The target is the methylaspartate mutase sigma subunit from Actinomycetes.

Target sequence: MTGTTGSGRGVLVLGVTASDAHSVANQLIAHRLRAEGYTVHNLGACTSIEEFARAVREHPETLAVVVGSLNGHAYDDLRPLPAARAAGELACPVVLGGNLSVGSHKDGGTEDRLRALGVDHVLTGLGDLVPLLHELERRAAAARAPRAG

Starting minibinder sequence: SKEREKEIKGYKNEVEMTIEFLSSTRKEYIEKAKSKNLPKKERKKYKKKAKLAKKIIKRLKRMLKMDDKDPKYIEDIAEGLEDVLQAALPLFTN

Co-folded model of the target and the binder:
């Protein structure tokens, strides 16, 4: 099995949003996802939507893009996401986690605004990340079996 | 200064998120340590990892209690986070 991509449980692109420089949690999450059997391309901190899109172009088999935001500015950092998705540059699921569950917020609808930008999954807790990825794996496998796309 | 306060808040946010992540990891490892679907050797491995995670979480919680008016606060919390990264690696290796 000398597969160049898609070996193991699947390929993930991981990073922390453009305005966020903190990286220790990002590195631990990458280690955890690799321990789960995923191939992880960790772009690290201060990653723009363009950089996420480039990584997906380089790894078209990417199961999901996992985006962290620790500083509470996820909405502003993700503003380029609708354009990238309309251009077809980020066709895979986009998962957002991090400081969102603490929301300084209570302006209600923070999660709704993020979904409107094109975030497919907003994690309410980091304990949901691995189960969600397993579910996305199953969906991707099911889609490939009946109608390869 | 405002730059210092912003930097301190950033480090505190990172510690808090690391606590959340490791707490979720520990909870999963506790469940695996009790799982009858796993061999005894695997259950013992997860039990040891859960204990390590608990120790690291306690360290992170102590870091949140550090005096942020101490002139060495930023240096100390940044060093503590790097130490946590190194200490936590065995949680994710076989």
């Amino acid at each position: 099995m000398t597969g160049t991509t898609g070996s193991g449980r699947g390929v993930l692109v991981l990073g922390v949003t453009a305005s966020d420089a903190h990286s220790v949690a990002n590195q631990l999450i990458a280690h955890r996802l690799r321990a789960e059997g995923y191939t992880v391309h960790n772009l690290g901190a201060c990653t723009s939507i363009e950089e996420f899109a480039r990584a997906v172009r380089e790894h078209p088999e990417t199961l999901a893009v996992v985006v962290g935001s620790l500083n509470g500015h996820a909405y502003d950092d993700l503003r380029p996401l609708p354009a990238a998705r309309a251009a077809g540059e980020l066709a895979c699921p986009v998962v957002l986690g991090g400081n969102l569950s603490v929301g300084s917020h209570k302006d209600g609808g923070t999660e709704d605004r993020l979904r409107a930008l094109g975030v497919d999954h907003v994690l309410t807790g980091l304990g949901d990340l691995v189960p969600l990825l397993h579910e996305l794996e199953r969906r991707a496998a099911a889609a490939r079996a009946p109608r390869a796309g | 200064s405002k730059e210092r306060e912003k930097e301190i808040k950033g480090y505190k946010n990172e510690v808090e998120m690391t606590i959340e992540f490791l707490s979720s990891t520990r909870k999963e490892y506790i469940e695996k340590a009790k799982s009858k679907n796993l061999p005894k050797k695997e259950r013992k491995k997860y039990k040891k990892k859960a204990k390590l995670a608990k120790k690291i979480i306690k360290r992170l919680k102590r870091m949140l209690k550090m005096d942020d008016k101490d002139p060495k606060y930023i240096e100390d919390i940044a060093e503590g986070l790097e130490d946590v990264l190194q200490a936590a690696l065995p949680l994710f290796t076989n």

All structures and outcomes here are predictions from a model, and none has been checked by experiment.

What happens when L85R puts an arginine in place of a leucine on the binder's third helix?

Prediction: Computed binding goes down, and the starting design remains the running best. Leu85 lies against the target's Gln27 and Leu28, whereas arginine keeps only Gln27. The binder's Ala88 picks up contact with Leu28, but its Met17 loses the target's Gly98. The likely cost is the loss of a snug nonpolar pairing between two leucines.

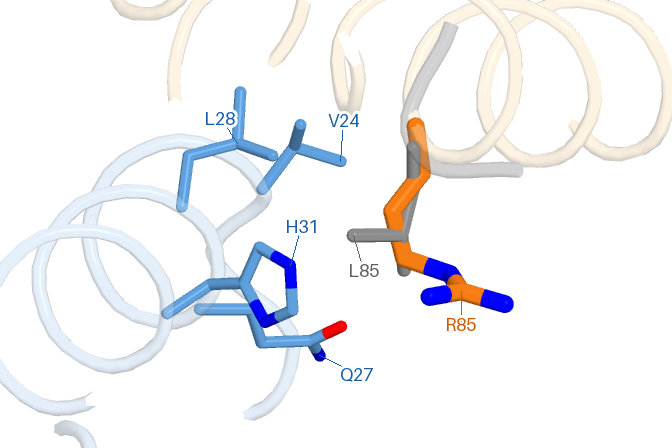
L85R beside the target's Val24, Gln27, Leu28 and His31, with the old side chain in gray, the new one in orange and target residues in blue. These views use one predicted model apiece and draw its polar contacts as dashes; the text follows the consensus of the predictions, so the two can differ.

How does the design respond to N13L, which swaps a polar side chain on the first helix for a nonpolar one?

Prediction: Computed binding holds steady, and the mutant is not kept. Asn13 only grazes the target's Leu70 and Asn99, and leucine merely brushes those residues and His22. Elsewhere, the binder's Glu20 loses its hydrogen bond to the backbone of target Leu126. Position 13 seems too peripheral for leucine to bury much surface.

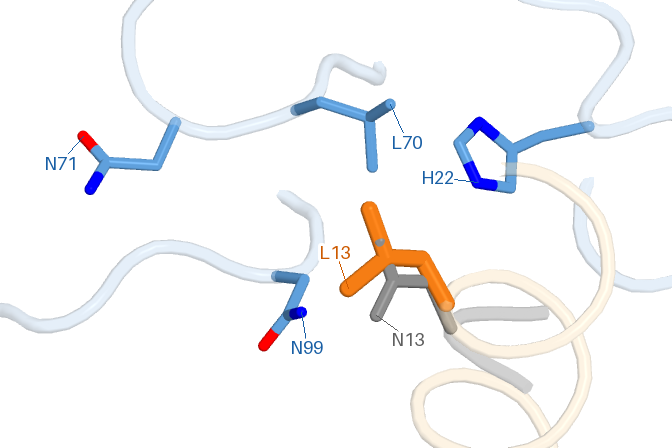
N13L with the target's His22, Leu70, Asn71 and Asn99.

What follows from E14Q, which removes a negative charge from the first helix while preserving the side chain's shape?

Prediction: The two designs are about level by the score, so Glu14 stays. Both side chains rest against the target's His22, Val24 and Leu70 and form hydrogen bonds to the backbone of Ser23, Val24 and Ala25. Glutamine can accept hydrogen bonds as glutamate does, which suggests that reach and polarity matter more here than charge.

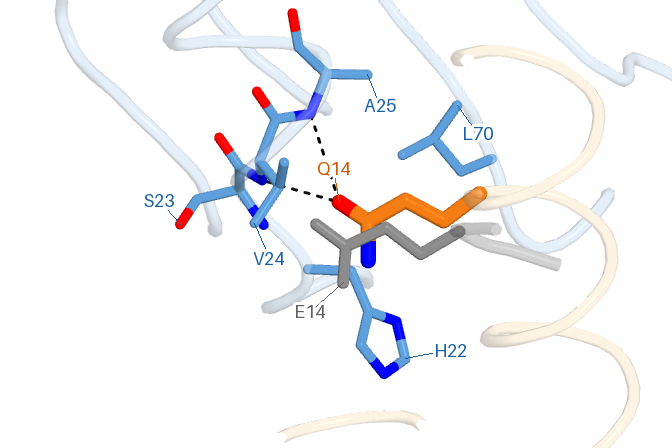
E14Q with the target's His22, Ser23, Val24, Ala25 and Leu70.

Further along the first helix, what does E28M do by exchanging glutamate for methionine?

Prediction: Predicted affinity is essentially unchanged, and the replacement is dropped. The binder's Glu28 forms a salt bridge with the target's Arg32 but also sits near the negatively charged Glu36. Methionine makes only glancing contact with either. An attraction and a repulsion disappear together, and they may roughly cancel.

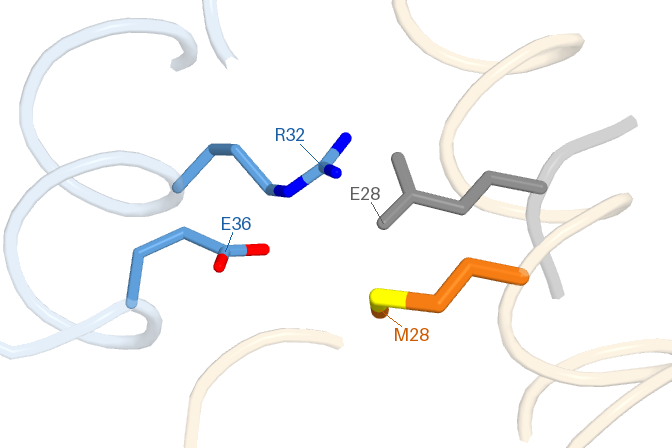
E28M with the target's Arg32 and Glu36.

How does M17F fare, with an aromatic ring replacing a flexible side chain on the first helix?

Prediction: Computed binding goes up, and this mutant becomes the running best. Met17 contacts the target's Leu70, Gly98, Asn99 and Leu126. Phenylalanine keeps both leucines and trades Gly98 and Asn99 for Ala25 and Ile29. The rigid ring probably fills this nonpolar hollow more fully, enough to outweigh the loss of the hydrogen bond from binder Glu20 to the backbone of target Leu126.

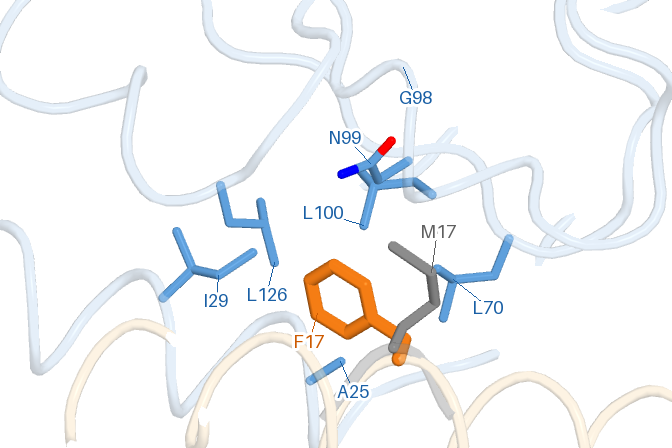
M17F among the target's Ala25, Ile29, Leu70, Gly98, Asn99, Leu100 and Leu126.

What is the combined effect of T18I/P39S/L85R, which alters the first helix, a loop and the third helix?

Prediction: The mutant is superior by the score, and all three replacements enter the running best. Thr18 only skims the target's Ala25 and Leu28, while isoleucine nestles against both and Val24. Position 39 has no lasting contact with the target as either proline or serine. Arg85 again gives up Leu28 and keeps Gln27, this time adding Val24, and binder Glu20 slips away from target Leu126.

The added nonpolar contact at position 18 is a plausible source of the gain, especially as L85R alone was predicted to weaken binding in the starting design. However, the replacements arrive together, so none can be given the credit.

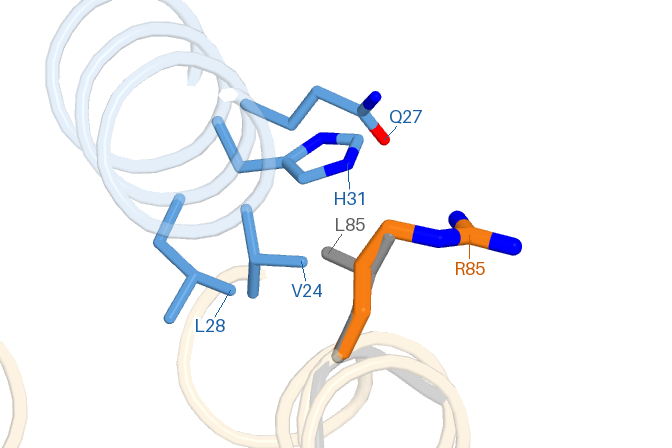
L85R, from T18I/P39S/L85R, with the target's Val24, Gln27, Leu28 and His31.

What comes of T25I, a change from threonine to isoleucine on the first helix?

Prediction: The replacement is predicted to strengthen binding, and it joins the running best. Thr25 formed a hydrogen bond with the target's Arg32 in the starting design, but by this stage it makes no consistent contact. Isoleucine leans against Arg32, and binder Glu20 regains its contact with target Leu126. Although arginine ends in a charged group, its stem is a chain of carbons, which may be what suits a nonpolar neighbor.

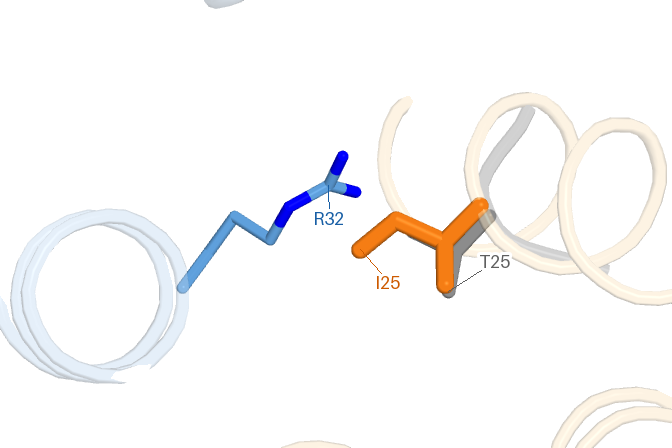
T25I next to the target's Arg32.

Near the end of the third helix, how does F92M compare with the running best?

Prediction: Predicted affinity falls, so Phe92 is retained. The phenylalanine rests against the target's His31 and Arg32. Methionine keeps both and also reaches Leu28, as does the binder's Ala88, while binder Glu20 loses target Leu126. Touching more residues need not mean a better fit: a flat, rigid ring may sit against histidine and arginine more favorably than a flexible chain does.

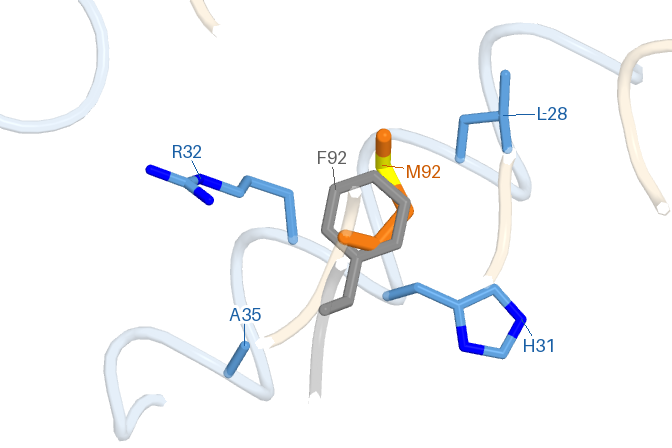
F92M with the target's Leu28, His31, Arg32 and Ala35.

What happens when I25A trims the binder's Ile25 to a methyl group?

Prediction: Computed binding goes down, and isoleucine stays. Alanine loses the contact with the target's Arg32 and finds no stable substitute. Since alanine is comfortable in a helix, the loss probably reflects its short reach. Together with the threonine result, this suggests that position 25 benefits from enough nonpolar bulk to meet Arg32.

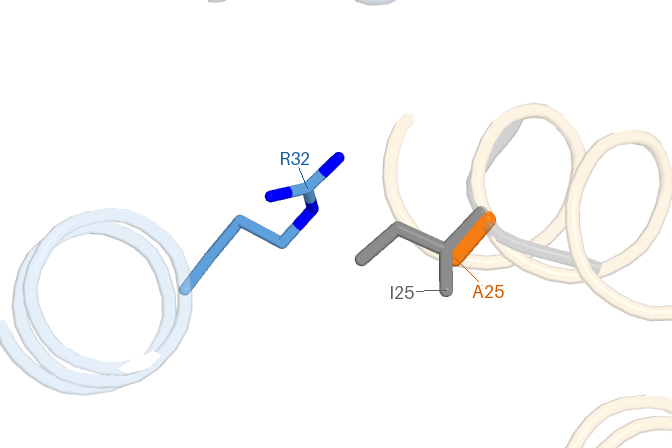
I25A beside the target's Arg32.

How does the design take E14K/F21Y/E28Q, a set of replacements along the first helix?

Prediction: Predicted affinity falls sharply, and the mutant is discarded. The model cannot place the binder on the target with confidence, so there are no new contacts to interpret. In the running best, Glu14 touches the target's His22 and Ala25 and forms hydrogen bonds to the backbone of Val24 and Ala25. Phe21 sits among Leu28, Ile29, Arg32 and Leu126, and Glu28 pairs with Arg32.

Lysine cannot accept hydrogen bonds as glutamate does, tyrosine brings a hydroxyl into a largely nonpolar site, and glutamine cannot form a salt bridge. Any of these could contribute, though the neutral result for E28M makes the lost salt bridge a less likely cause.

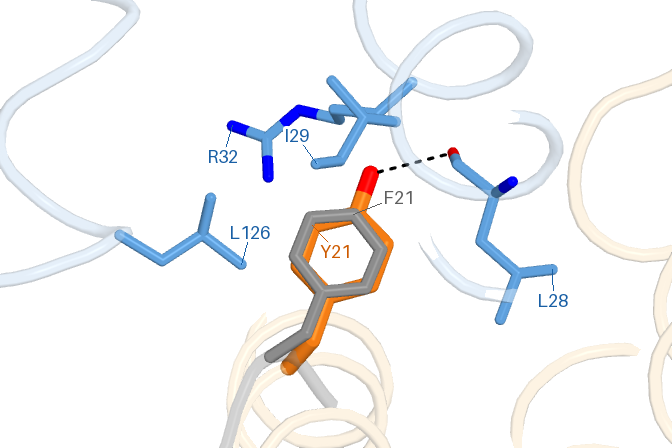
F21Y, from E14K/F21Y/E28Q, with the target's Leu28, Ile29, Arg32 and Leu126.

What does L81E do by placing a negative charge on the third helix?

Prediction: Computed binding scarcely moves, and Leu81 remains in the running best. Leucine and glutamate both contact the target's Val24. Glutamate may supply that contact through its carbon stem while its charged tip stays in water, which would explain why such different side chains fare alike.

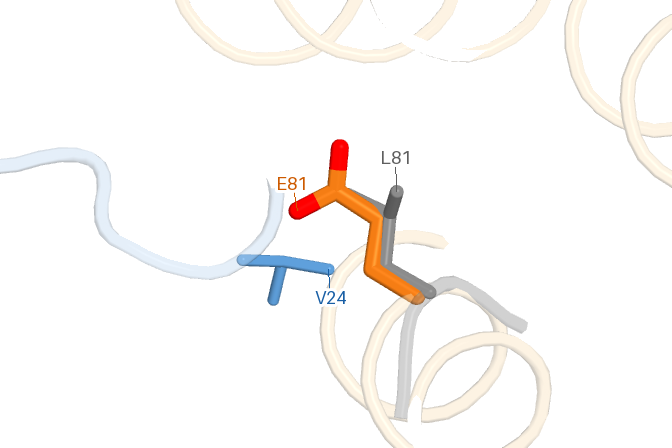
L81E beside the target's Val24.

What is the effect of F21L, which replaces a ring on the first helix with a branched side chain?

Prediction: The mutant is comparable by the score and is not carried forward. Leucine preserves the contacts that Phe21 makes with the target's Leu28, Ile29 and Leu126, but does not reach Arg32. Meanwhile, binder Glu20 recovers its hydrogen bond to the backbone of target Leu126. These changes may offset one another, and covering the nonpolar patch does not appear to require a ring.

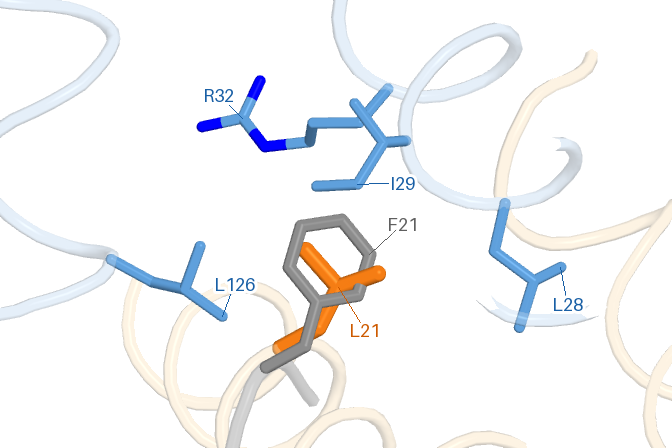
F21L with the target's Leu28, Ile29, Arg32 and Leu126.

How does A88K turn out, putting a long, positively charged side chain on the third helix?

Prediction: It is predicted to weaken binding greatly, so Ala88 stays. Alanine makes only faint contact with the target's Leu28. Lysine presses against Leu28 and His31 and forms a hydrogen bond with His31, but the binder's Leu89 loses its own contact with that histidine. The lysine may crowd out its neighbor and hold a charge too close to a nonpolar surface, at a cost that the new hydrogen bond does not repay.

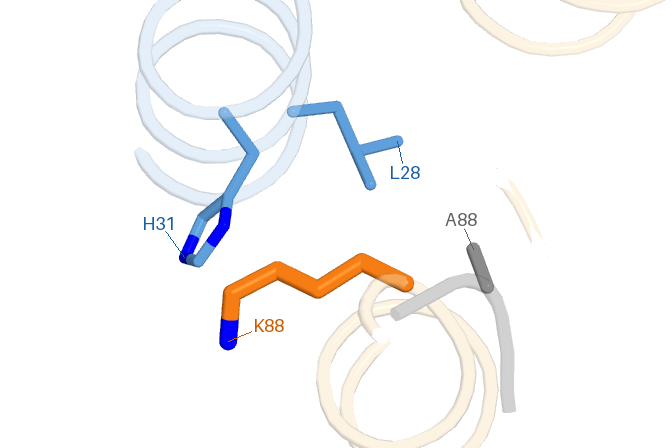
A88K with the target's Leu28 and His31.

What results from I18L/I25D/R85A, which changes both the first and third helices?

Prediction: This mutant is far inferior by the score and is set aside. Leu18 keeps the target's Ala25 and Leu28 but loses Val24. Asp25 replaces isoleucine's nonpolar contact with a salt bridge to target Arg32. Ala85 retains Val24 but loses Gln27. Elsewhere, binder Ala88 gains target Leu28, while binder Phe21 loses target Ile29.

Looser packing at several sites may explain the drop, although no single replacement can be blamed. The new salt bridge is not enough to rescue the combination.

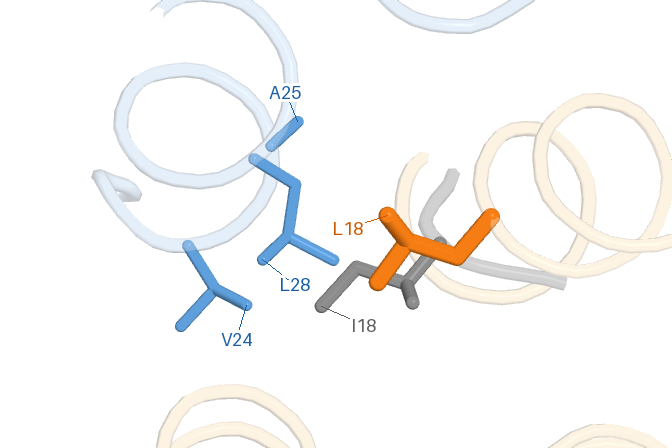
I18L, from I18L/I25D/R85A, with the target's Val24, Ala25 and Leu28.

What happens when F92G removes the side chain at binder position 92?

Prediction: Computed binding goes down steeply, and the running best keeps Phe92. Where the ring lay against the target's His31 and Arg32, glycine only just reaches His31 and Ala35. The lost packing is the likely cause, and glycine's flexibility may also loosen the end of the helix.

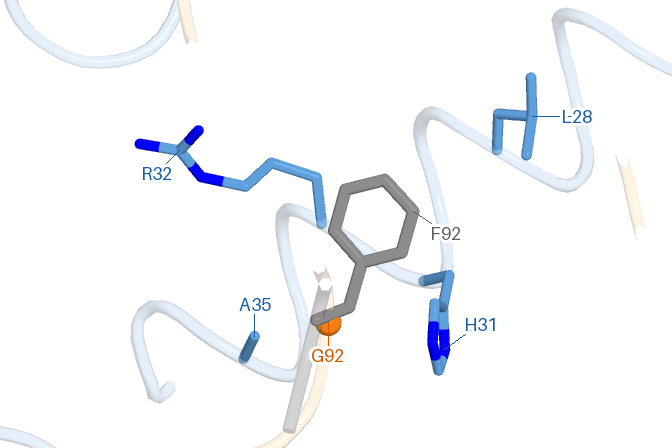
F92G with the target's Leu28, His31, Arg32 and Ala35.

And how does F92S fare, with a small polar side chain at the same position?

Prediction: Predicted affinity again falls a long way, and the replacement is rejected. Serine contacts the target's His31 but not Arg32. Because serine also fares so poorly, glycine's flexibility is unlikely to be the whole explanation at this site. The pattern points to size and shape: the small residues lose a great deal, methionine loses less, and phenylalanine does best of those tried.

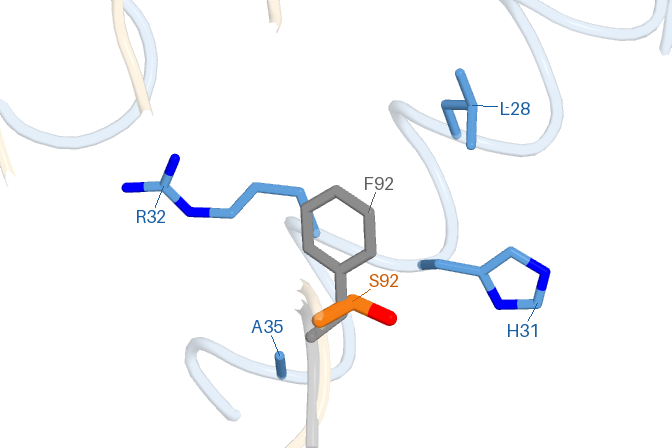
F92S with the target's Leu28, His31, Arg32 and Ala35.

What does S24Q change by lengthening a polar side chain on the first helix?

Prediction: Computed binding stays about the same, so the binder keeps Ser24. Serine forms a hydrogen bond to the backbone of the target's Gly127, while glutamine rests against that residue without the bond. One modest contact seems to stand in for the other.

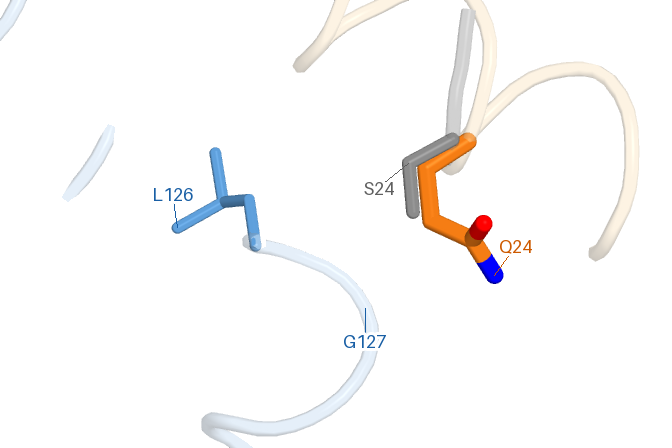
S24Q with the target's Leu126 and Gly127.

The best design overall carries M17F/T18I/T25I/P39S/L85R. It is far superior to the starting design by the score, and its interface is modelled with confidence.

Final sequence: SKEREKEIKGYKNEVEFIIEFLSSIRKEYIEKAKSKNLSKKERKKYKKKAKLAKKIIKRLKRMLKMDDKDPKYIEDIAEGLEDVRQAALPLFTN

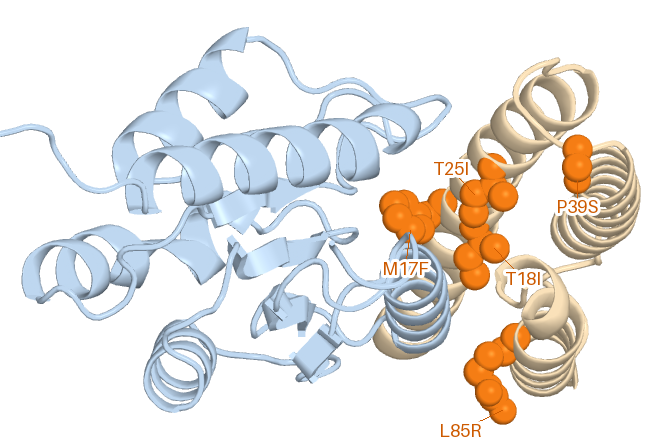
The final complex, with the target in pale blue, the binder in pale orange and the side chains that differ from the start as orange spheres.

Against this target, the predictions favor a binder that covers the nonpolar surface formed by Val24, Ala25, Leu28, Ile29, Leu70 and Leu126. On the binder's first helix, that means phenylalanine at position 17 and a sizable nonpolar residue, phenylalanine or leucine, at 21. Isoleucine at 18 fits the same pattern, though it was never tested alone. Position 14 is served by glutamate or glutamine, either of which can form hydrogen bonds with the target's backbone around Val24 and Ala25.

Around the target's His31 and Arg32, the predictions favor close packing from the binder: isoleucine at 25, phenylalanine at 92, and a small residue at 88 that leaves Leu89 room to reach His31. Binder positions 13, 24, 28 and 81 tolerate the replacements tried, while the separate value of Ser39 and Arg85 in the final design is unresolved.

The changes to avoid, judging by computed binding, are shrinking binder position 25, giving up the ring at 92 and putting lysine at 88. The combinations E14K/F21Y/E28Q and I18L/I25D/R85A are also strongly disfavored. An added hydrogen bond or salt bridge is no guarantee of higher predicted affinity when it comes at the expense of nonpolar fit.